The target is a bacterial phosphopantetheine adenylyltransferase.

Target sequence: MRRGVYAGSFDPVTNGHLWMIEHGVRLFDEMIVAIGENPDKRYTFSVEERVAMLRETTAHLTNLRVEIFENRFLVDYAREESADYILRGIREAADYEFERKMRYVNADLAPHIDTVFLMPPREIAEISSTMVKGLVGPGNWESVVCQYVPQPVFERLLAWRQSQPR

Starting minibinder sequence: GIVIEIRLRVYIEEVDKTVTVTVRVKIDEREKIDAFVWIFDLDGKRIVVVVIVKTRIDDDGKIHIRVRVYVMEIHDPDDLLFLYAR

Folding the sequences together gives this model.
Amino acid sequence: MRRGVYAGSFDPVTNGHLWMIEHGVRLFDEMIVAIGENPDKRYTFSVEERVAMLRETTAHLTNLRVEIFENRFLVDYAREESADYILRGIREAADYEFERKMRYVNADLAPHIDTVFLMPPREIAEISSTMVKGLVGPGNWESVVCQYVPQPVFERLLAWRQSQPR
Amino acid sequence: GIVIEIRLRVYIEEVDKTVTVTVRVKIDEREKIDAFVWIFDLDGKRIVVVVIVKTRIDDDGKIHIRVRVYVMEIHDPDDLLFLYAR
């Protein structure tokens, strides 16, 4: 049994994240998409909204569950869930240098948990939650943003834009 | 149990600065790993310091302590989540 964990804030989930999730479910028998938060970052969407967007976006996939992890190292969460693998995307060389150092930390904490890296295609690798949110604005943003996010996310971005002051 | 306080001066190459971090470790198990995380904003860079303390009590009751320190720069806000979440 191979179980993998893919962690992030998913604020919101994007087609970049979805690519990783779809390829991850092909590598593992089961996958956990684990939502976490940075201690000092404000998020655009509540954790409940982010869970909902993820579950709606991945409803077509089997052997996947969406979970929240908090107050812990990711490798400790993975060990408790009996997941031997952490899934990560690599976009550029700087990603690798950070991952190498994190691999040493993770090996000290949980030596039996491995990190699996996938390298998305260039056009997917550039997609991020920050880029997507930055594109929402005046003008004809809808036709651009819809290319980068799943439909449930696009619907929430429309609502978010309408709630913003003019 | 015994509580040990470890005070560390940590050199951060990315910004050529030293920070001081203090950890407190309770020695209450035959073998234990404790991990501690600090986030610093220094010279416009986000720096994460991780201290890992492994303690072991051998058959003679002798305490063995190993300390490892890791320093990482955060470039993407989500990079921290692949290590630790609050």

All structures and binding effects described here were predicted by computation, and none was measured.

## Design 1: V37Y/D76W/L83Y

In the starting binder, the first incumbent, Val37 touched target Phe73 and Asp76 formed a salt bridge with target Arg91. Binder Leu83 lay against target Phe73 and Val105, with a backbone hydrogen bond to Leu74.

The prediction was essentially unchanged, and the mutations were dropped. Trp76 rested on target Arg91 and hydrogen-bonded to Asp95, Tyr37 found no steady partner, and Tyr83 shifted to target Asn38. Binder Asp78 and Asp79 lost their polar contacts, so gains and losses may have cancelled.

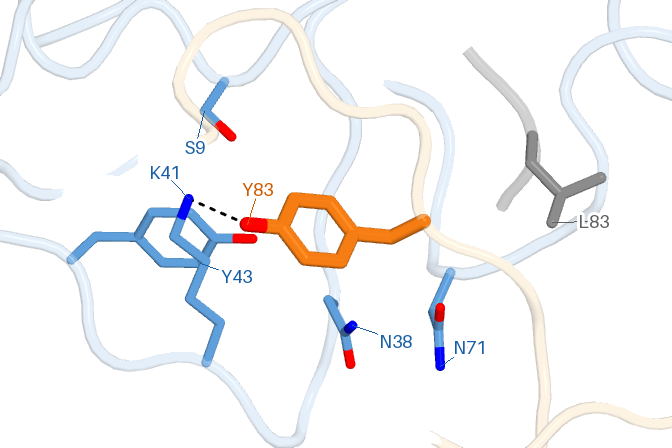
L83Y near target Ser9, Asn38, Lys41, Tyr43 and Asn71, with the old binder laid onto the new pose (old side chain gray, new orange, target residues blue). Only one of the repeated predictions is pictured each time, with dashes for its possible hydrogen bonds; some don't hold up in repeat predictions, and the text doesn't count them.

## Design 2: I52E

Binder Ile52, on strand 4, sat against the target's helical Val105, Asp108 and Leu109. Glutamate was predicted to be tolerated but was not kept. It touched only target Asp108, bringing like charges together, while binder Ala35 and Val50 picked up target Leu109 and Val105, perhaps compensating.

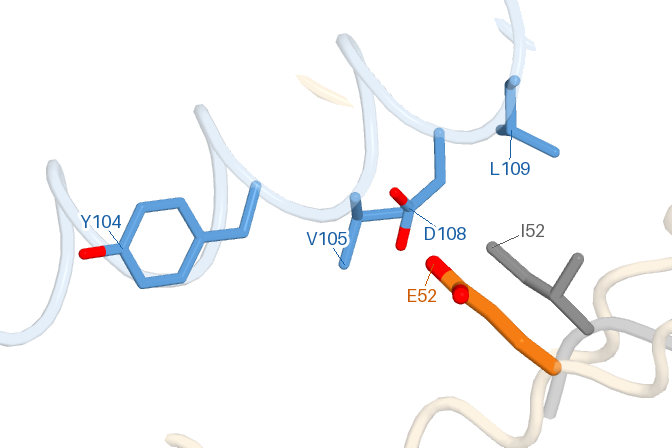
I52E beside target Tyr104, Val105, Asp108 and Leu109.

## Design 3: R68I/I74L/Y84Q

Binder Arg68 paired with target Asp108, Ile74 touched target Phe98, and Tyr84 lay along target Asn71, Arg72 and Phe73. The design came out level in the prediction, so the incumbent stayed.

Leu74 kept its contact, whereas Ile68 and Gln84 only grazed the target. Binder Lys54 took over the salt bridge to Asp108, which may explain why the arginine was dispensable.

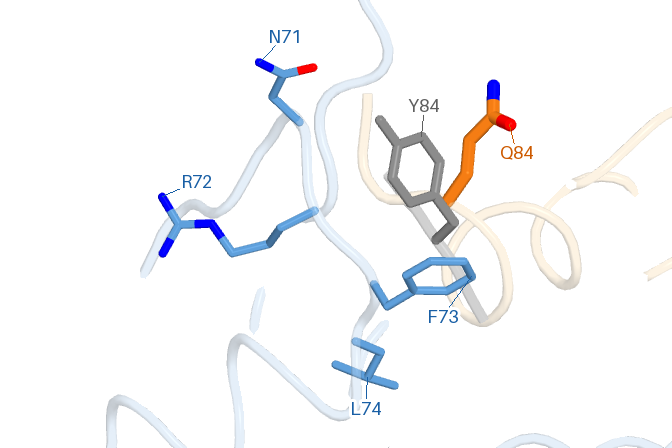
Y84Q with target Asn71, Arg72, Phe73 and Leu74.

## Design 4: I33V

On strand 3, binder Ile33 only brushed target Asp108 and Leu109. Shortening it made no appreciable difference to the calculation, and isoleucine remained. Valine was just as peripheral, so the missing methyl group probably contributed little.

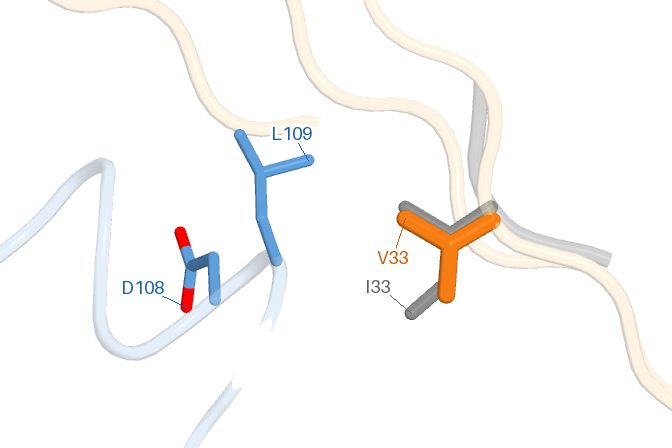
I33V near target Asp108 and Leu109.

## Design 5: P77Y/R86K

Pro77, in the binder's helix, touched target Lys41 and hydrogen-bonded through its backbone to Asn38. The binder's terminal Arg86 met target Pro39 and the backbone of Asn71.

Predicted binding held steady, and neither mutation was retained. Tyr77 spread over target Asn38, Asp40 and Lys41 without the hydrogen bond. Lys86 preserved the charge and contacts of arginine and added a backbone bond to target Glu37, suggesting an even trade overall.

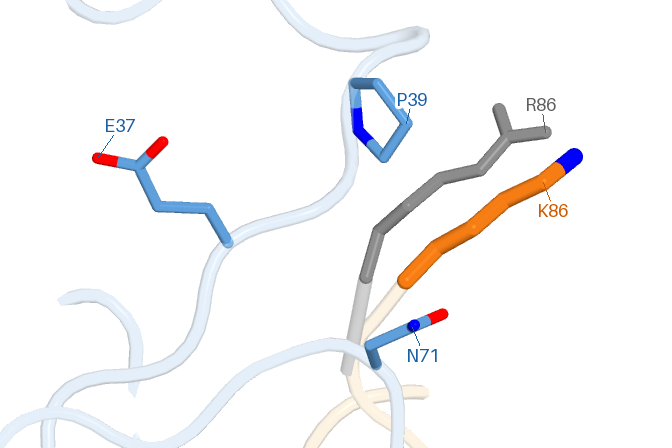
R86K with target Glu37, Pro39 and Asn71.

## Design 6: D79Q/L83M

Both mutations fell in the binder's helix. Asp79 formed a salt bridge with target Arg88 and touched Phe98, while Leu83 met target Phe73, Val105 and the Leu74 backbone.

The pair was favored by the calculation and became the incumbent. Gln79 gave up the salt bridge but stayed on target Phe98, and Met83 reached target Phe73, Phe98 and Met102. A neutral amide and a flexible hydrophobic chain may suit this nonpolar patch, although neither mutation was tested alone.

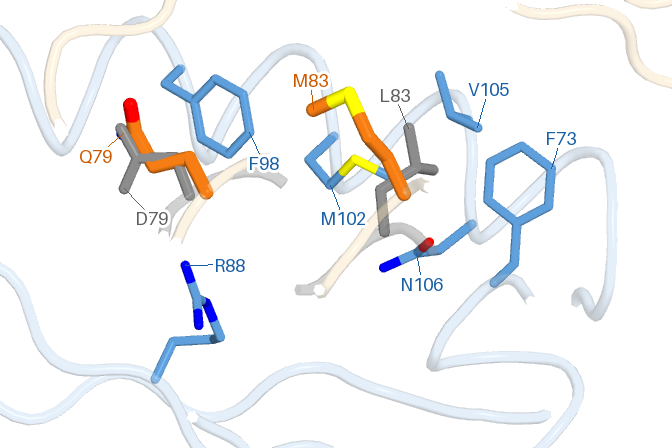
D79Q/L83M among target Phe73, Arg88, Phe98, Met102, Val105 and Asn106.

## Design 7: R66N/Y70L

On strand 5, binder Arg66 was at the fringe of target Asp108. Binder Tyr70 hydrogen-bonded to that aspartate and leaned on target Tyr104 and Val105.

The design scored below the incumbent and was discarded. Asn66 had no stable contact, and Leu70 kept the nonpolar contacts without the hydrogen bond. Binder Ile52 also lost target Leu109. A new salt bridge from binder Lys54 to Asp108 apparently could not make up the difference.

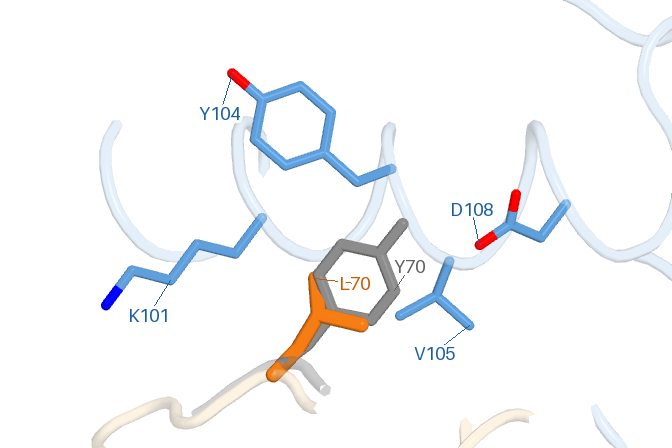
Y70L beside target Lys101, Tyr104, Val105 and Asp108.

## Design 8: L81N/F82G

Binder Leu81 nestled among target Gly8, Ser9 and Gly36 to Asn38, while its neighbor Phe82 contacted target Ala7, Leu74 and Arg88. Replacing both was predicted to be tolerated, leaving the incumbent in place.

Asn81 hydrogen-bonded to target Ser9 and the Gly36 backbone, and Gly82 made only faint contact. Binder Met83 gained a backbone bond to target Leu74, so new hydrogen bonds may have balanced the lost packing.

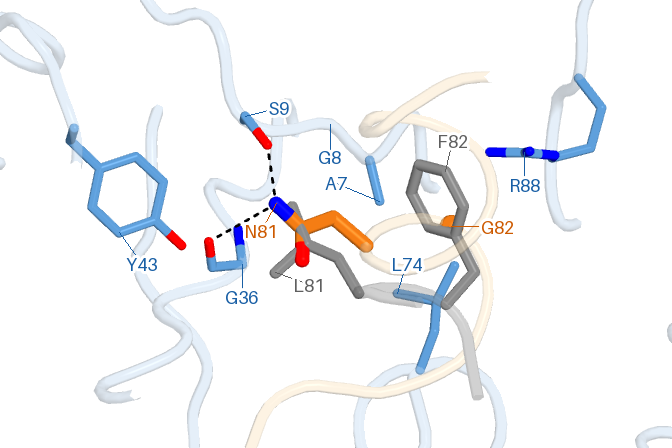
L81N/F82G with target Ala7, Gly8, Ser9, Gly36, Tyr43, Leu74 and Arg88.

## Design 9: E31S/M72F/Y84I

Binder Glu31 had no regular partner, Met72 lay on target Phe98 and Lys101, and Tyr84 touched target Asn71 while bonding to the backbones of Arg72 and Phe73.

The calculation showed no clear preference, and the set was dropped. Ser31 remained uninvolved, Phe72 additionally reached target Met102 and Val105, and Ile84 kept the backbone bonds. Contacts lost by binder Val50, Ile74 and Asp76 may have offset the ring's wider coverage.

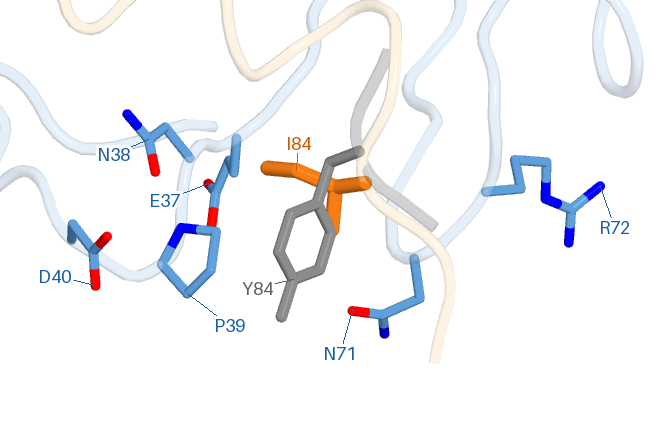
Y84I near target Glu37, Asn38, Pro39, Asp40, Asn71 and Arg72.

## Design 10: Y70L

Here binder Tyr70, the partner of target Tyr104, Val105 and Asp108, was replaced alone. This was predicted to weaken binding, so tyrosine stayed.

Leu70 touched target Lys101, Tyr104 and Val105, but the hydrogen bond to Asp108 was again missing, as was the contact between binder Ile52 and target Leu109. Y70L could therefore account for Design 7, probably because leucine offers no hydroxyl to the carboxylate.

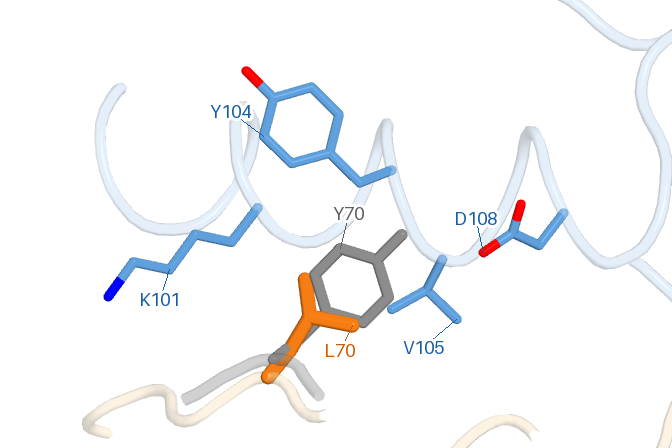
Y70L with target Lys101, Tyr104, Val105 and Asp108.

## Design 11: M72T

Binder Met72 extended from strand 5 to the target's helical Phe98 and Lys101. Threonine came out far behind in the prediction and was rejected.

Thr72 reached only Phe98, and binder Leu81 lost target Ser9, Glu37 and Asn38. Since phenylalanine was accommodated in Design 9, this position seems to need a large hydrophobic side chain, which may also help seat the binder's helix.

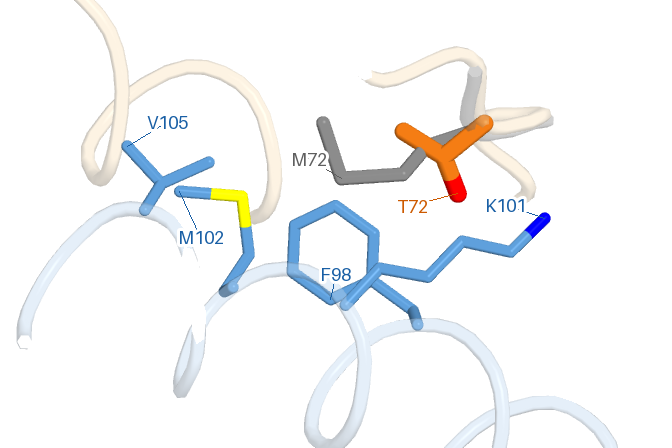
M72T facing target Phe98, Lys101, Met102 and Val105.

## Design 12: E73Q

Binder Glu73 made only glancing contact with target Phe98. Removing its charge was neutral in the prediction and was not carried forward. Gln73 was equally marginal, suggesting that this charge mattered little to the interface.

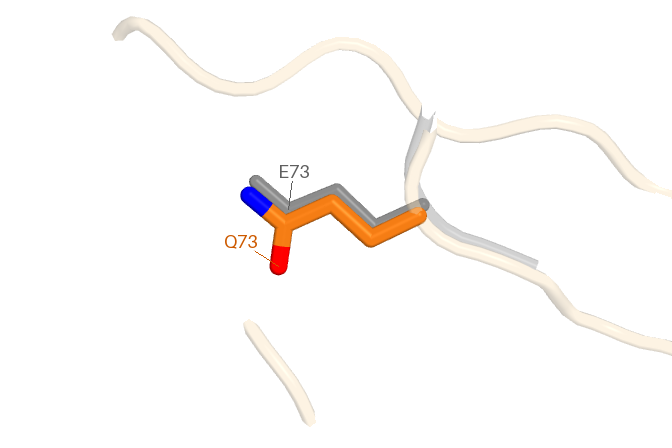
E73Q, with no target residue close enough to be drawn.

## Design 13: I52M/Q79L

Binder Ile52 covered target Val105, Asp108 and Leu109, and binder Gln79 rested on target Phe98. The combination was strongly disfavored by the calculation and was discarded.

Met52 retained only Leu109, while Leu79 still touched Phe98. Binder Ile74 and Met83 lost target Phe98 and Phe73, respectively. Looser packing is a plausible cause, but glutamate at binder position 52 had also shed contacts without penalty, and neither mutation can be blamed individually.

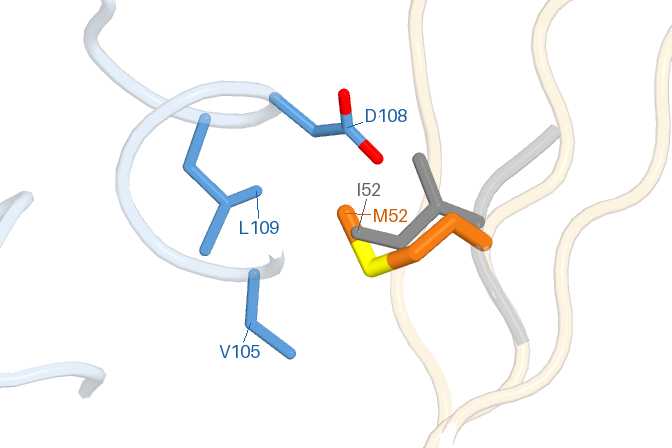
I52M beside target Val105, Asp108 and Leu109.

## Design 14: F82G

This mutation removed the ring of binder Phe82 from among target Ala7, Leu74 and Arg88, leaving binder Leu81 intact. It was predicted to strengthen binding and joined D79Q/L83M in the incumbent.

The Gly82 backbone hydrogen-bonded to target Asn106, and binder Asp76 switched its salt bridge from target Arg91 to Lys41. The bulky ring may have kept the helix from settling this way. Comparison with Design 8 suggests that L81N had cancelled the benefit there.

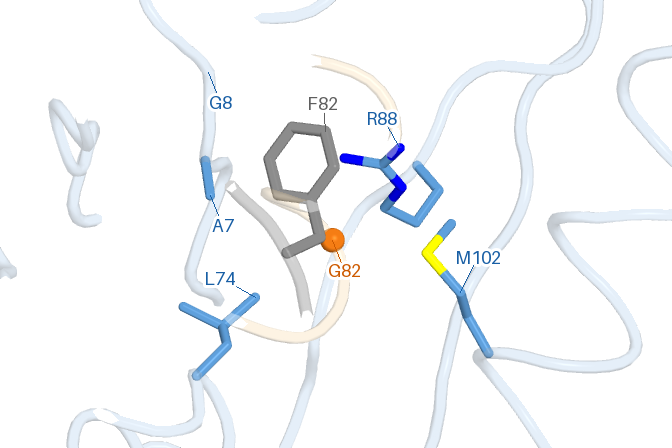
F82G among target Ala7, Gly8, Leu74, Arg88 and Met102.

## Design 15: A35V/V48L/M83L

Binder Ala35, on strand 3, touched target Phe73 and Leu109, whereas Val48, on strand 4, had no lasting contact. Binder Met83 met target Phe73, Met102, Val105 and the Leu74 backbone.

The design came out ahead in the prediction, and all three mutations were kept. Val35 held the same partners with more bulk, Leu48 reached target Phe98, and Leu83 kept methionine's contacts except Val105. Binder Arg46 also paired with target Asp40. Fuller hydrophobic packing probably helped, though the credit cannot be divided.

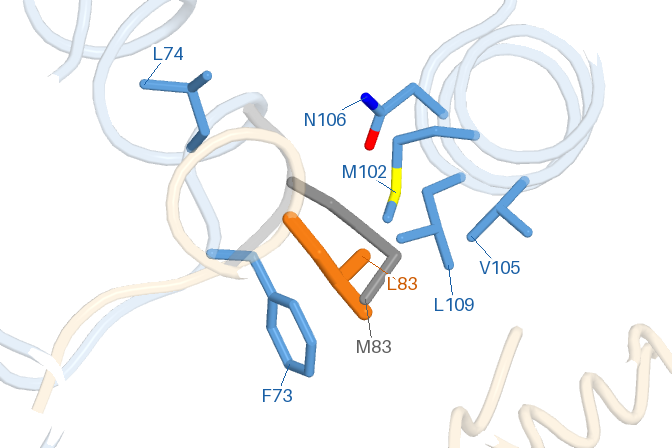
M83L with target Phe73, Leu74, Met102, Val105, Asn106 and Leu109.

## Design 16: R86N

Binder Arg86 lay on target Pro39 and bonded to the backbone of Glu37. Asparagine scored about level with the incumbent and was not adopted. It kept those contacts and added backbone hydrogen bonds to target Asn38 and Asn71, so the contacts do not explain the lack of gain.

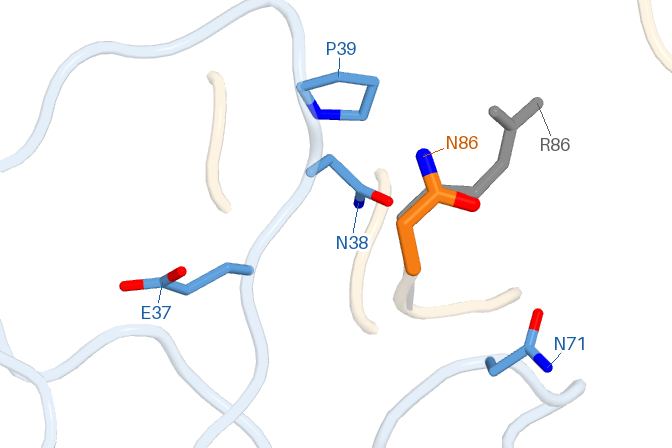
R86N near target Glu37, Asn38, Pro39 and Asn71.

## What the predictions favor

Design 15 was the best overall, with predicted binding far ahead of the start. It carried A35V/V48L/D79Q/F82G, position 83 having returned to leucine.

Final sequence: GIVIEIRLRVYIEEVDKTVTVTVRVKIDEREKIDVFVWIFDLDGKRILVVVIVKTRIDDDGKIHIRVRVYVMEIHDPDQLLGLYAR

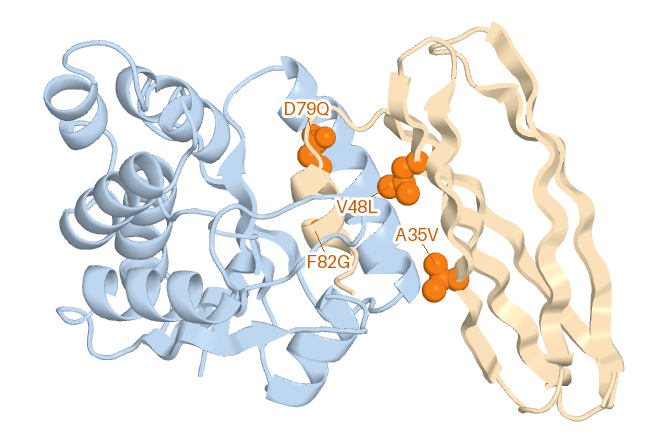
The final complex, with the target pale blue, the binder pale orange and side chains that differ from the start as orange spheres.

The predictions favor a binder sheet that covers the target's helical face from Phe98 to Leu109 with hydrophobic side chains. The clearest preferences are tyrosine at binder position 70, able to hydrogen-bond to target Asp108, and a large nonpolar residue such as methionine at 72. Binder Val35, Leu48 and Ile52 extend this surface, although the first two were favored only as part of a group.

In the binder's helix, the calculations prefer glycine at 82, whose backbone can reach target Asn106, alongside Gln79, Leu81 and leucine or methionine at 83. The tail attaches largely through its backbone and tolerated different side chains at 84 and 86. The mutations to avoid on these predictions are Y70L and, above all, M72T and the I52M/Q79L combination.